# Mutating a nanobody against a Pseudoalteromonas DUF2383 protein

The target was a DUF2383 domain-containing protein from Pseudoalteromonas, possibly represented here by just one domain. The site was a mostly helical surface mixing aromatic and aliphatic side chains with charged ones.

Target sequence: MVHLDQSQAKRDKKIAKDILKLNRDAATFYKQAAEQVGDYNVRHVFINMAKIREQAQLSVYDVDENPDHSSIENTWLGTAIAWYAQAKSHFSNRPEQSMIIDLIEFEKKLLAKIKKAVSEARDPALKGALASITADIQMCIDQLSACKPANTRSHATQ

Starting nanobody, numbered sequentially along the chain: QVQLVESGGGSVQAGGSLRLSCAASGYTLSDYEVGWFRQAPGKEREGVAALNPRYGSTYYADSVKGRFTVSLDNAKNTVYLQMNSLKPEDTALYYCAAAKGGFPTPPDEDFYDYWGQGTQVTVSA

A model of the two together, with the target as the first chain:
Amino acid sequence: MVHLDQSQAKRDKKIAKDILKLNRDAATFYKQAAEQVGDYNVRHVFINMAKIREQAQLSVYDVDENPDHSSIENTWLGTAIAWYAQAKSHFSNRPEQSMIIDLIEFEKKLLAKIKKAVSEARDPALKGALASITADIQMCIDQLSACKPANTRSHATQ
Amino acid sequence: QVQLVESGGGSVQAGGSLRLSCAASGYTLSDYEVGWFRQAPGKEREGVAALNPRYGSTYYADSVKGRFTVSLDNAKNTVYLQMNSLKPEDTALYYCAAAKGGFPTPPDEDFYDYWGQGTQVTVSA
């Protein structure tokens, strides 16, 4: 049983909702990106990223049903499709390598944001769930960092 | 080490236009996602537009879509926000901000590393 006053409980609910939305958006992003990329190694990593983010959502409780019902921040839908098309246009010989570099930077920023959320949350159960999500995001960063997109020279694995 | 300076703010009547500029020194803006944020009195700062030159992608908040256009002039290392059909609700302090390594998501101020000082836009009825 958590003993929070009403103002603290409202803050914790907002934190949980914001972090759940970010993970749900990320899962959607990685699923769509996996559908777009032709590189088998990159696709596999993106599929894993989506799974990690879907499972991360299960560790956060106290989130309203249909948290994006107001459509406040449903702008990640289709973002991966546009991103890959633009990446191919600008980096036609190695779009996946540039994409991974940018994703690692983004994931590091997201990690910092969620670590701040851990320090601000008051409910011990929420703190624990958020801390588990930081571990999941670190795993995403590690997998992205280890990912070697195939190129003409590295096609030996196909 | 990126320094950002906004200019072009001012007062206009509703229906008018303004062009904001965000000039950078220290680094090339084409390597950064540049976002425009605004803060009206008594409200939280909100993202209104962003440009990711690395991918050629843009973002616009629903409240400004179709009226505002963001663009980059590489030669001048300057990002512009063209604001047309201005409304009194657009009155705010406008900031440009830059993020290294960004990709085309809605701008979140927590992800931006460098910020300008802001330029005031006032739209009278």
């Amino acid at each position: 049983m958590v003993h929070l006053d009403q103002s603290q409980a409202k803050r914790d609910k907002k934190i949980a909702k914001d972090i759940l939305k970010l993970n749900r958006d990320a899962a959607t992003f990685y699923k769509q990106a996996a559908e777009q990329v032709g590189d088998y190694n990159v696709r596999h990593v993106f599929i894993n990223m989506a799974k990690i983010r879907e499972q991360a959502q299960l560790s956060v409780y106290d989130v309203d049903e249909n948290p994006d019902h107001s459509s406040i921040e449903n702008t990640w839908l289709g973002t991966a499709i546009a991103w890959y098309a633009q990446a191919k246009s600008h980096f036609s010989n190695r779009p996946e390598q540039s994409m991974i570099i940018d994703l690692i930077e983004f994931e590091k920023k997201l990690l910092a944001k969620i670590k701040k959320a851990v320090s601000e949350a008051r409910d011990p159960a929420l703190k624990g769930a958020l801390a588990s999500i930081t571990a999941d995001i670190q795993m995403c960063i590690d997998q992205l960092s280890a990912c070697k997109p195939a190129n003409t020279r590295s096609h030996a694995t196909q | 080490q990126v320094q950002l300076v906004e200019s072009g703010g001012g007062s206009v009547q509703a229906g008018g236009s303004l062009r904001l500029s965000c000039a950078a020194s220290g680094y090339t803006l084409s390597d950064y996602e540049v976002g425009w944020f605004r803060q009206a009195p008594g409200k939280e700062r909100e993202g209104v537009a962003a440009l990711n030159p690395r991918y050629g992608s843009t973002y616009y908040a629903d409240s400004v879509k179709g009226r505002f256009t963001v663009s980059l002039d590489n030669a001048k290392n300057t990002v512009y926000l063209q604001m047309n059909s201005l409304k009194p609700e657009d009155t705010a302090l406008y900031y440009c901000a830059a993020a290294k390594g960004g990709f085309p998501t809605p701008p979140d101020e927590d992800f931006y590393d460098y910020w300008g000082q802001g330029t005031q836009v006032t739209v009278s009825a």

In the starting model, the binder's CDR3 set F103 against target F29, W83, L103 and F106, and F111 against target F106, K109, L110 and K113. Binder D108, D110 and D113 formed salt bridges with those lysines, while R54 and Y55 of CDR2 engaged target D102. All structures and binding effects were computed rather than measured, and may be mistaken.

## Round 1: T105->A/P107->Y

The CDR3 pair T105->A/P107->Y gave a predicted gain over the starting design. Binder P107 had made no steady contact, whereas the tyrosine lay against target K21 and L22 and hydrogen-bonded to D25. Binder A105 rested on target W76, as the threonine had. The pose shifted, and binder F111 traded target K113 for L22. A ring with a polar tip plausibly suited this mixed patch, though neither mutation was tested alone. Both were carried forward in the new incumbent.

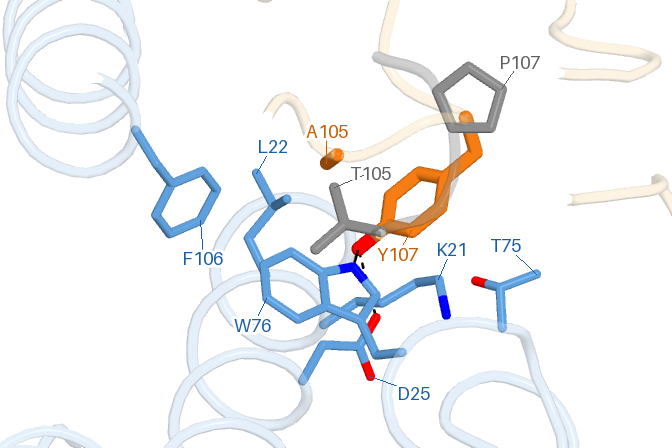
P107->Y and T105->A near target K21, L22, D25 and W76, with the old binder laid onto the new pose, old side chains gray, new ones orange and target residues blue. Only one of the repeated predictions is pictured each time, with dashes for its possible hydrogen bonds; the text counts only contacts that most of the models share.

## Round 2: Y59->S/F111->Y

Y59->S/F111->Y came out far behind the incumbent in the prediction. Y59 of CDR2 had only grazed target N74, while binder F111 had nestled among target L22, F106, K109 and L110. The mutant could not be placed reliably, so no new contacts were available to explain the loss.

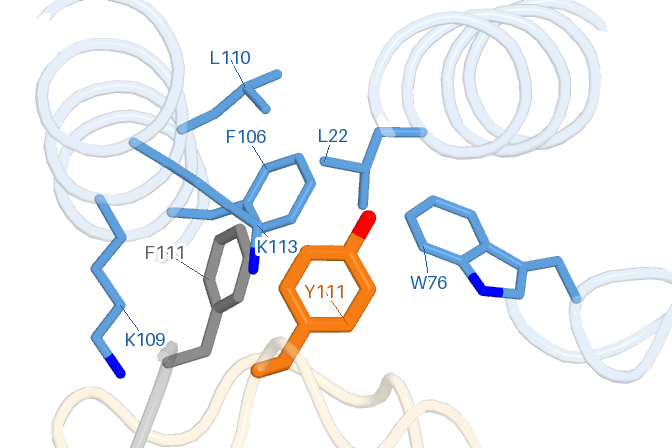
F111->Y with target L22, F106, K109 and L110.

## Round 3: F111->W

F111->W in CDR3 was predicted to bind much worse. The tryptophan kept the packing on target F106 and K109 and the backbone hydrogen bond to K109, but touched K113 instead of L22 and L110. Binder Y107 also lost its hold on target K21, L22 and D25. The larger ring probably fitted poorly beside the leucines and disturbed the loop.

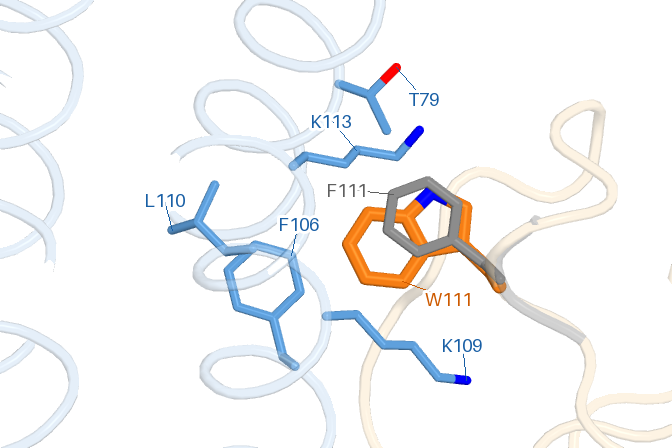
F111->W with target F106, K109, L110 and K113, the old binder overlaid on the new pose.

## Round 4: F111->R

F111->R brought a large predicted loss. No trustworthy pose emerged. A likely reason was that a charged, flexible arginine made a poor substitute for a phenyl ring among the nonpolar side chains of target L22, F106 and L110.

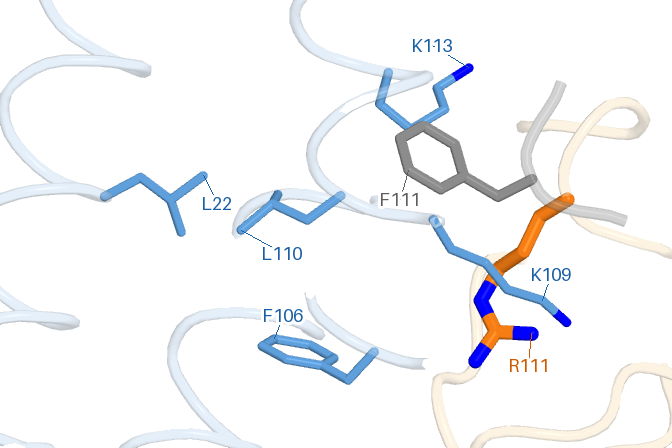
F111->R with target L22, F106, K109 and L110.

## Round 5: Y107->D/D110->E

Predicted binding was much weaker with Y107->D/D110->E, both in CDR3. Binder E110 preserved the salt bridge to target K113, but D107 retained none of the tyrosine's contacts. Aspartate offered little packing surface and may have been repelled by target D25, although the effects of the two mutations were not separated.

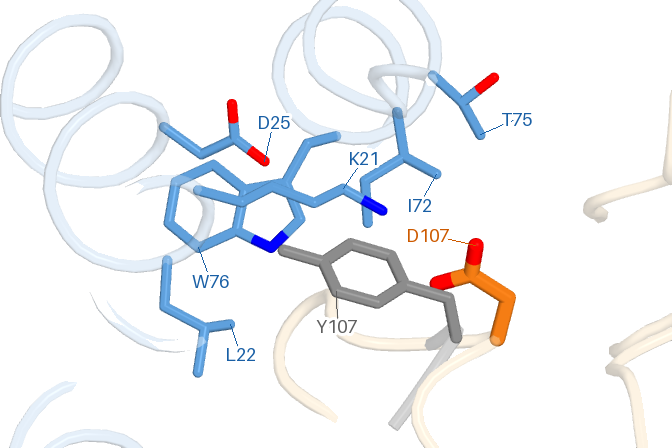
Y107->D with target K21, L22 and D25.

## Round 6: Y55->T/P106->L

Y55->T/P106->L was computed to be strongly unfavorable. In CDR2, Y55 had lain against target W83, A87 and D102 and hydrogen-bonded to D102; the shorter threonine met only A87 and F91. In CDR3, L106 lost the proline's faint contact with target W76. The pose moved, parting binder Y107 from target K21 and binder F111 from target L22. Either the missing aromatic ring or a less constrained loop could have contributed.

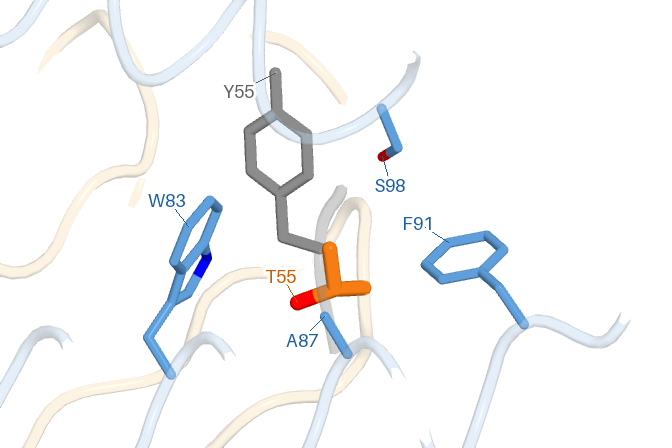
Y55->T with target W83, A87 and F91, the old binder overlaid on the new pose.

## Round 7: Y107->G

Y107->G fell far behind in the prediction. With no side chain at this CDR3 position, the packing on target K21 and L22 and the hydrogen bond to D25 vanished, and binder F111 also left target L22. New contacts from binder F103 and P104 to target A80 and T79, respectively, apparently did not compensate. This single mutation suggested that the tyrosine itself mattered.

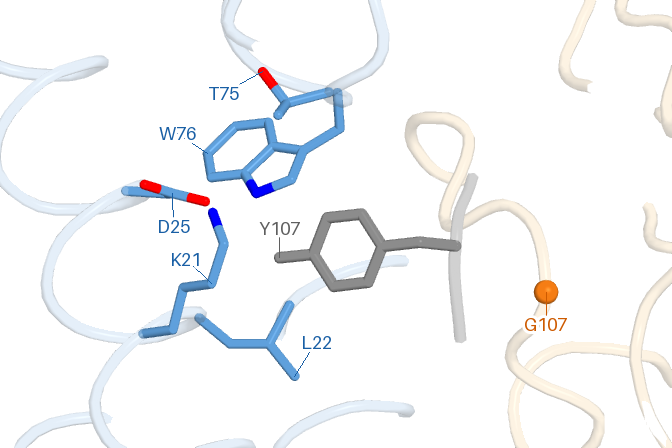
Y107->G with target K21, L22 and D25.

## Round 8: F111->Y

On its own, F111->Y produced a large predicted loss. As in round 2, the binder had no reliable placement, so one added hydroxyl was enough without any change at binder Y59. That polar group may have been hard to accommodate among target L22, F106 and L110.

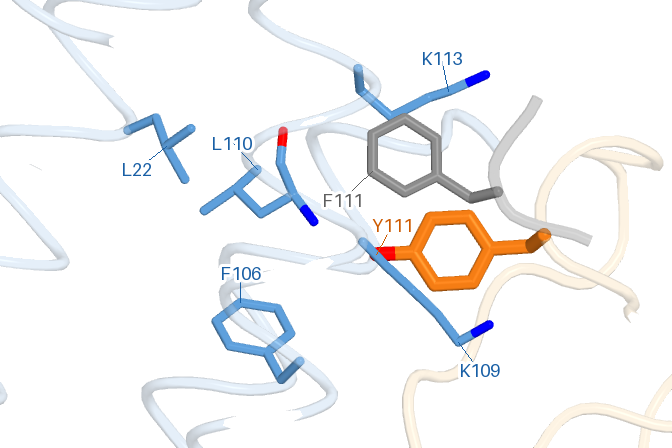
F111->Y beside target L22, F106, K109, L110 and K113.

## Round 9: Y59->K

The CDR2 mutation Y59->K was predicted to bind worse. The tyrosine had brushed target N74, and the lysine found no steady partner. Binder Y55 and K100 picked up contacts, but binder Y107 let go of target K21, L22 and D25. The small local change did not explain that effect on CDR3.

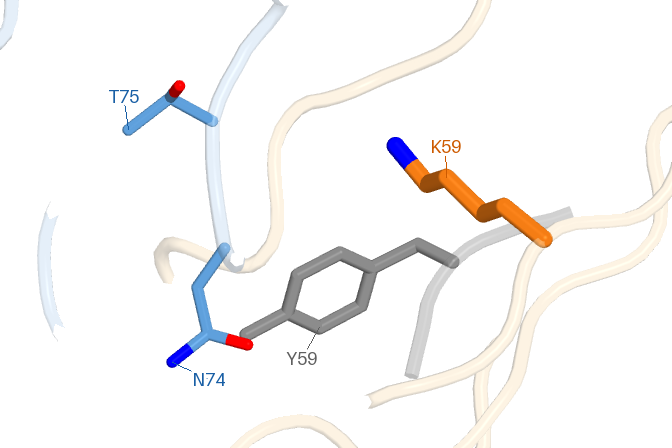
Y59->K with target N74 and T75.

## Round 10: Y107->K

Y107->K came out behind in the prediction. Although lysine could in principle have paired with target D25, it only skimmed target T75 and reproduced none of the tyrosine's contacts. Binder K100 regained a backbone hydrogen bond to target K109, but positive charge did not appear to replace the phenol ring.

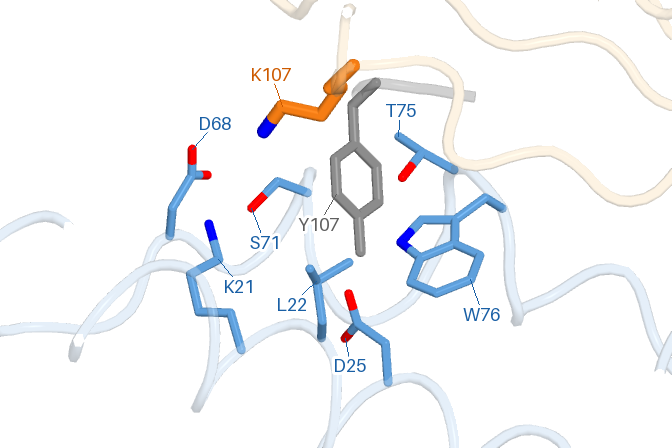
Y107->K with target K21, L22, D25 and T75.

## Round 11: Y107->W

With Y107->W, predicted binding was far weaker. The tryptophan abandoned target K21, L22 and D25 for a marginal contact with T75, the pose changed, and binder F111 lost target L22. Aromatic character alone seemed insufficient; the patch probably suited tyrosine's size and the position of its hydroxyl.

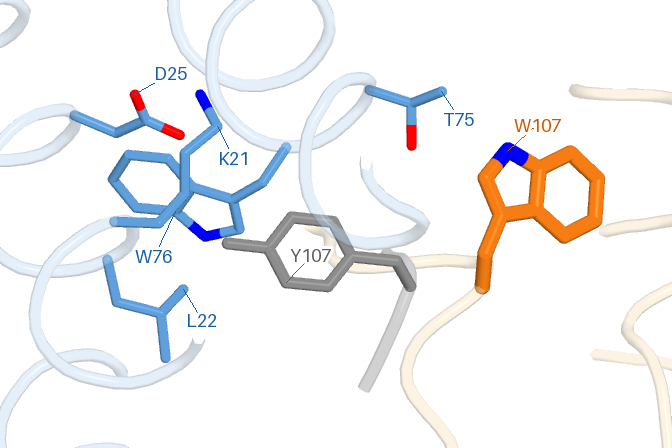
Y107->W with target K21, L22, D25 and T75, the old binder overlaid on the new pose.

## Round 12: R54->N

R54->N in CDR2 left predicted binding essentially unchanged. The arginine's salt bridge to target D102 gave way to a light touch on target Q86. The bridge may have been worth little, as is common when water competes for charged groups. The incumbent kept R54.

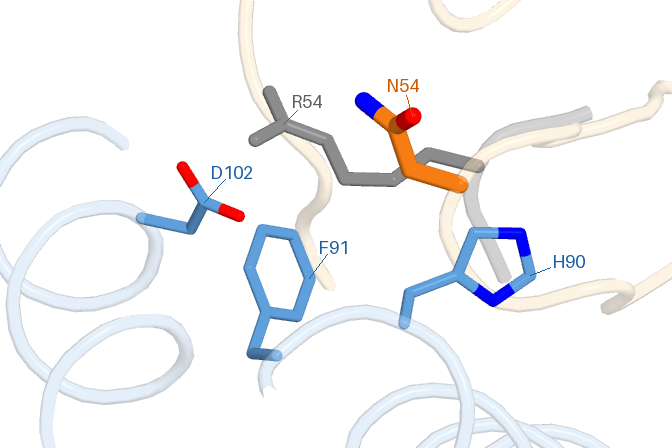
R54->N with target H90, F91 and D102.

## Round 13: Y32->K

Y32->K in CDR1 was computed to be favorable. Neither side chain made steady contact with the target, but binder framework residue Y60 gained a backbone hydrogen bond to target N74. The benefit was presumably indirect, and the contacts did not reveal how it arose. K32 joined A105 and Y107 in the new incumbent.

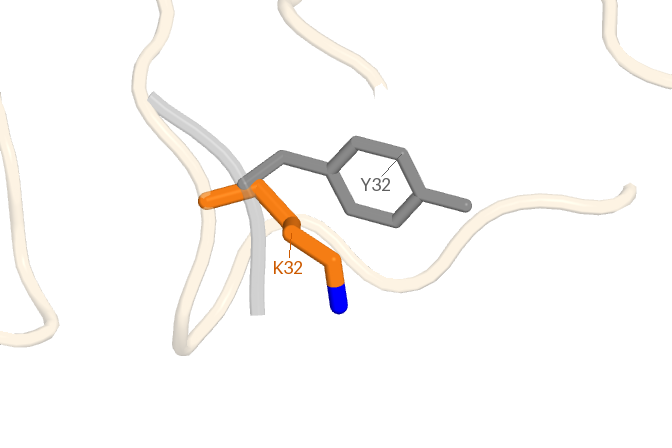
Y32->K, with no target residue close enough to be drawn.

## Round 14: Y55->F/P106->V

Y55->F/P106->V gave a predicted loss against the new incumbent. Binder F55 stayed on target W83 but, lacking a hydroxyl, lost the hydrogen bond to D102. Binder V106 grazed target W76 much as the proline had. Binder Y59 and Y60 both released target N74. The lost hydrogen bonds offered a plausible explanation, though either mutation could have been responsible.

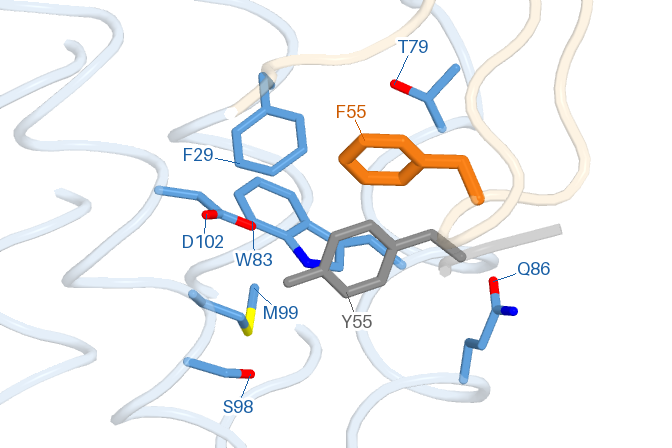
Y55->F with target W83, Q86, S98 and D102.

## Round 15: Y59->Q

Y59->Q was predicted to bind far worse. In this incumbent, binder Y59 rested on target N74, whereas the glutamine scarcely reached target T79. The pose shifted, breaking binder Y60's backbone bond to N74 and drawing binder S57 and F103 off T79. Other contacts formed, including a hydrogen bond from binder Y55 to target W83, but the ring at position 59 seemed to help seat CDR2.

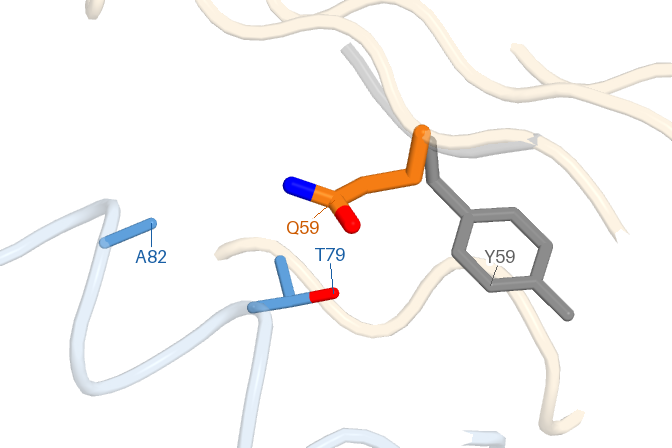
Y59->Q with target T79 and A82, the old binder overlaid on the new pose.

## Round 16: Y55->I/F111->L

Predicted binding was weaker with Y55->I/F111->L. Binder I55 contacted target A82, W83 and Q86 but lacked the hydrogen bond to D102. Binder L111 held target F106 and K109, backbone bond included, without reaching L22 or L110. Binder Y59 and Y60 again lost target N74. The aliphatic side chains appeared to replace the rings only in part, and their individual costs remained unknown.

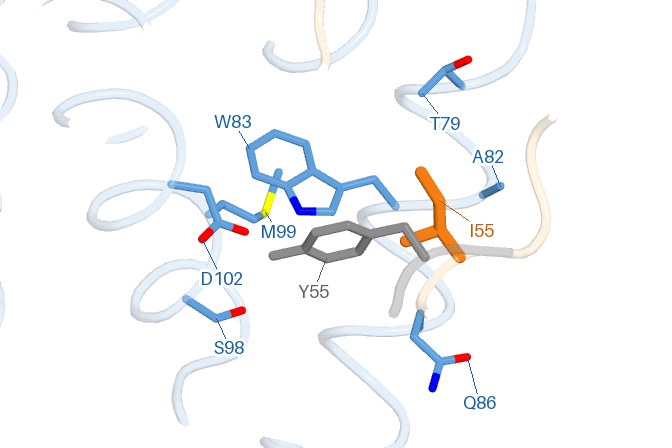
Y55->I with target A82, W83, Q86 and D102.

## Round 17: D110->Q

D110->Q in CDR3 was computed to be highly unfavorable. The glutamine still lay against target K113 and hydrogen-bonded to it, but the salt bridge was gone. The binder also moved, and its Y59 and Y60 lost target N74. A neutral hydrogen bond was probably a poor exchange for negative charge beside the target's lysines.

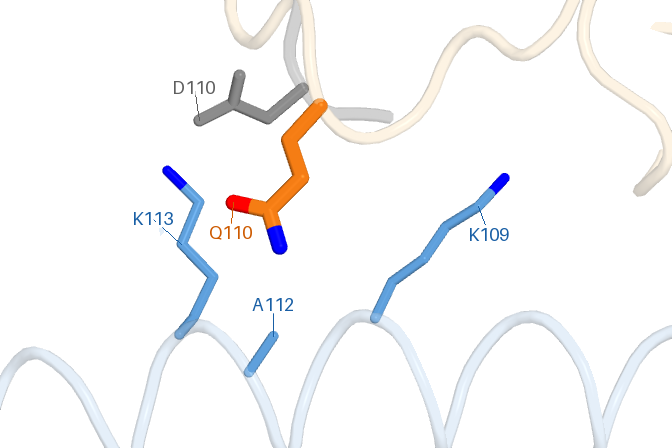
D110->Q with target K109, A112 and K113, the old binder overlaid on the new pose.

## Round 18: Y59->D

Y59->D ended far behind the incumbent in the prediction. The aspartate hydrogen-bonded to target T79 in place of the tyrosine's packing on N74. As with glutamine, the pose shifted, binder Y60 lost its backbone bond, and binder S57 and F103 left T79. The new polar contact apparently could not make up for the ring.

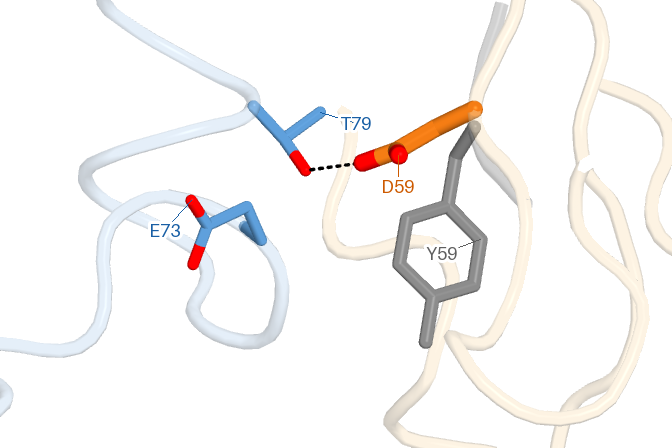
Y59->D with target E73 and T79, the old binder overlaid on the new pose.

## The final design and what the target wanted

The best design was the incumbent from round 13, carrying Y32->K/T105->A/P107->Y. It was predicted to bind far better than the start, and its interface was modelled with moderate confidence.

Final sequence: QVQLVESGGGSVQAGGSLRLSCAASGYTLSDKEVGWFRQAPGKEREGVAALNPRYGSTYYADSVKGRFTVSLDNAKNTVYLQMNSLKPEDTALYYCAAAKGGFPAPYDEDFYDYWGQGTQVTVSA

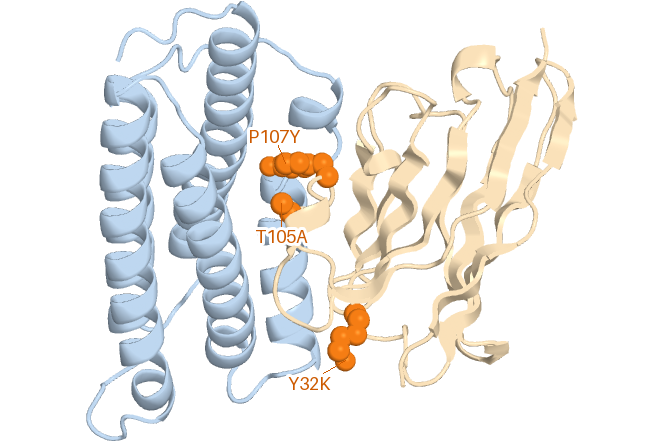
The whole final complex, with the target pale blue, the binder pale orange and the side chains that differ from the start as orange spheres.

The predictions favored two closely fitted aromatics in CDR3: phenylalanine at 111, against target L22, F106, K109 and L110, and tyrosine at 107, lying on target K21 and L22 and bonding to D25. They also favored negative charge at binder 110, facing target K113. Binder D108 and D113 added salt bridges, and binder F103 packed against target F29, T79, D102 and L103, though these three were never varied. A small alanine at binder 105 sufficed against target W76.

In CDR2, the predictions favored tyrosine at 59, beside target N74, and tyrosine at 55, spanning target W83 and D102, although the evidence for 55 came only from paired mutations. Binder position 54 tolerated asparagine, and lysine was preferred to tyrosine at 32 despite making no steady contact.

The changes to avoid in the binder, according to the predictions, were added bulk, a hydroxyl or a positive charge at 111, replacing the tyrosine at 107 even with another aromatic, polar or charged substitutes for the ring at 59, and neutralizing 110.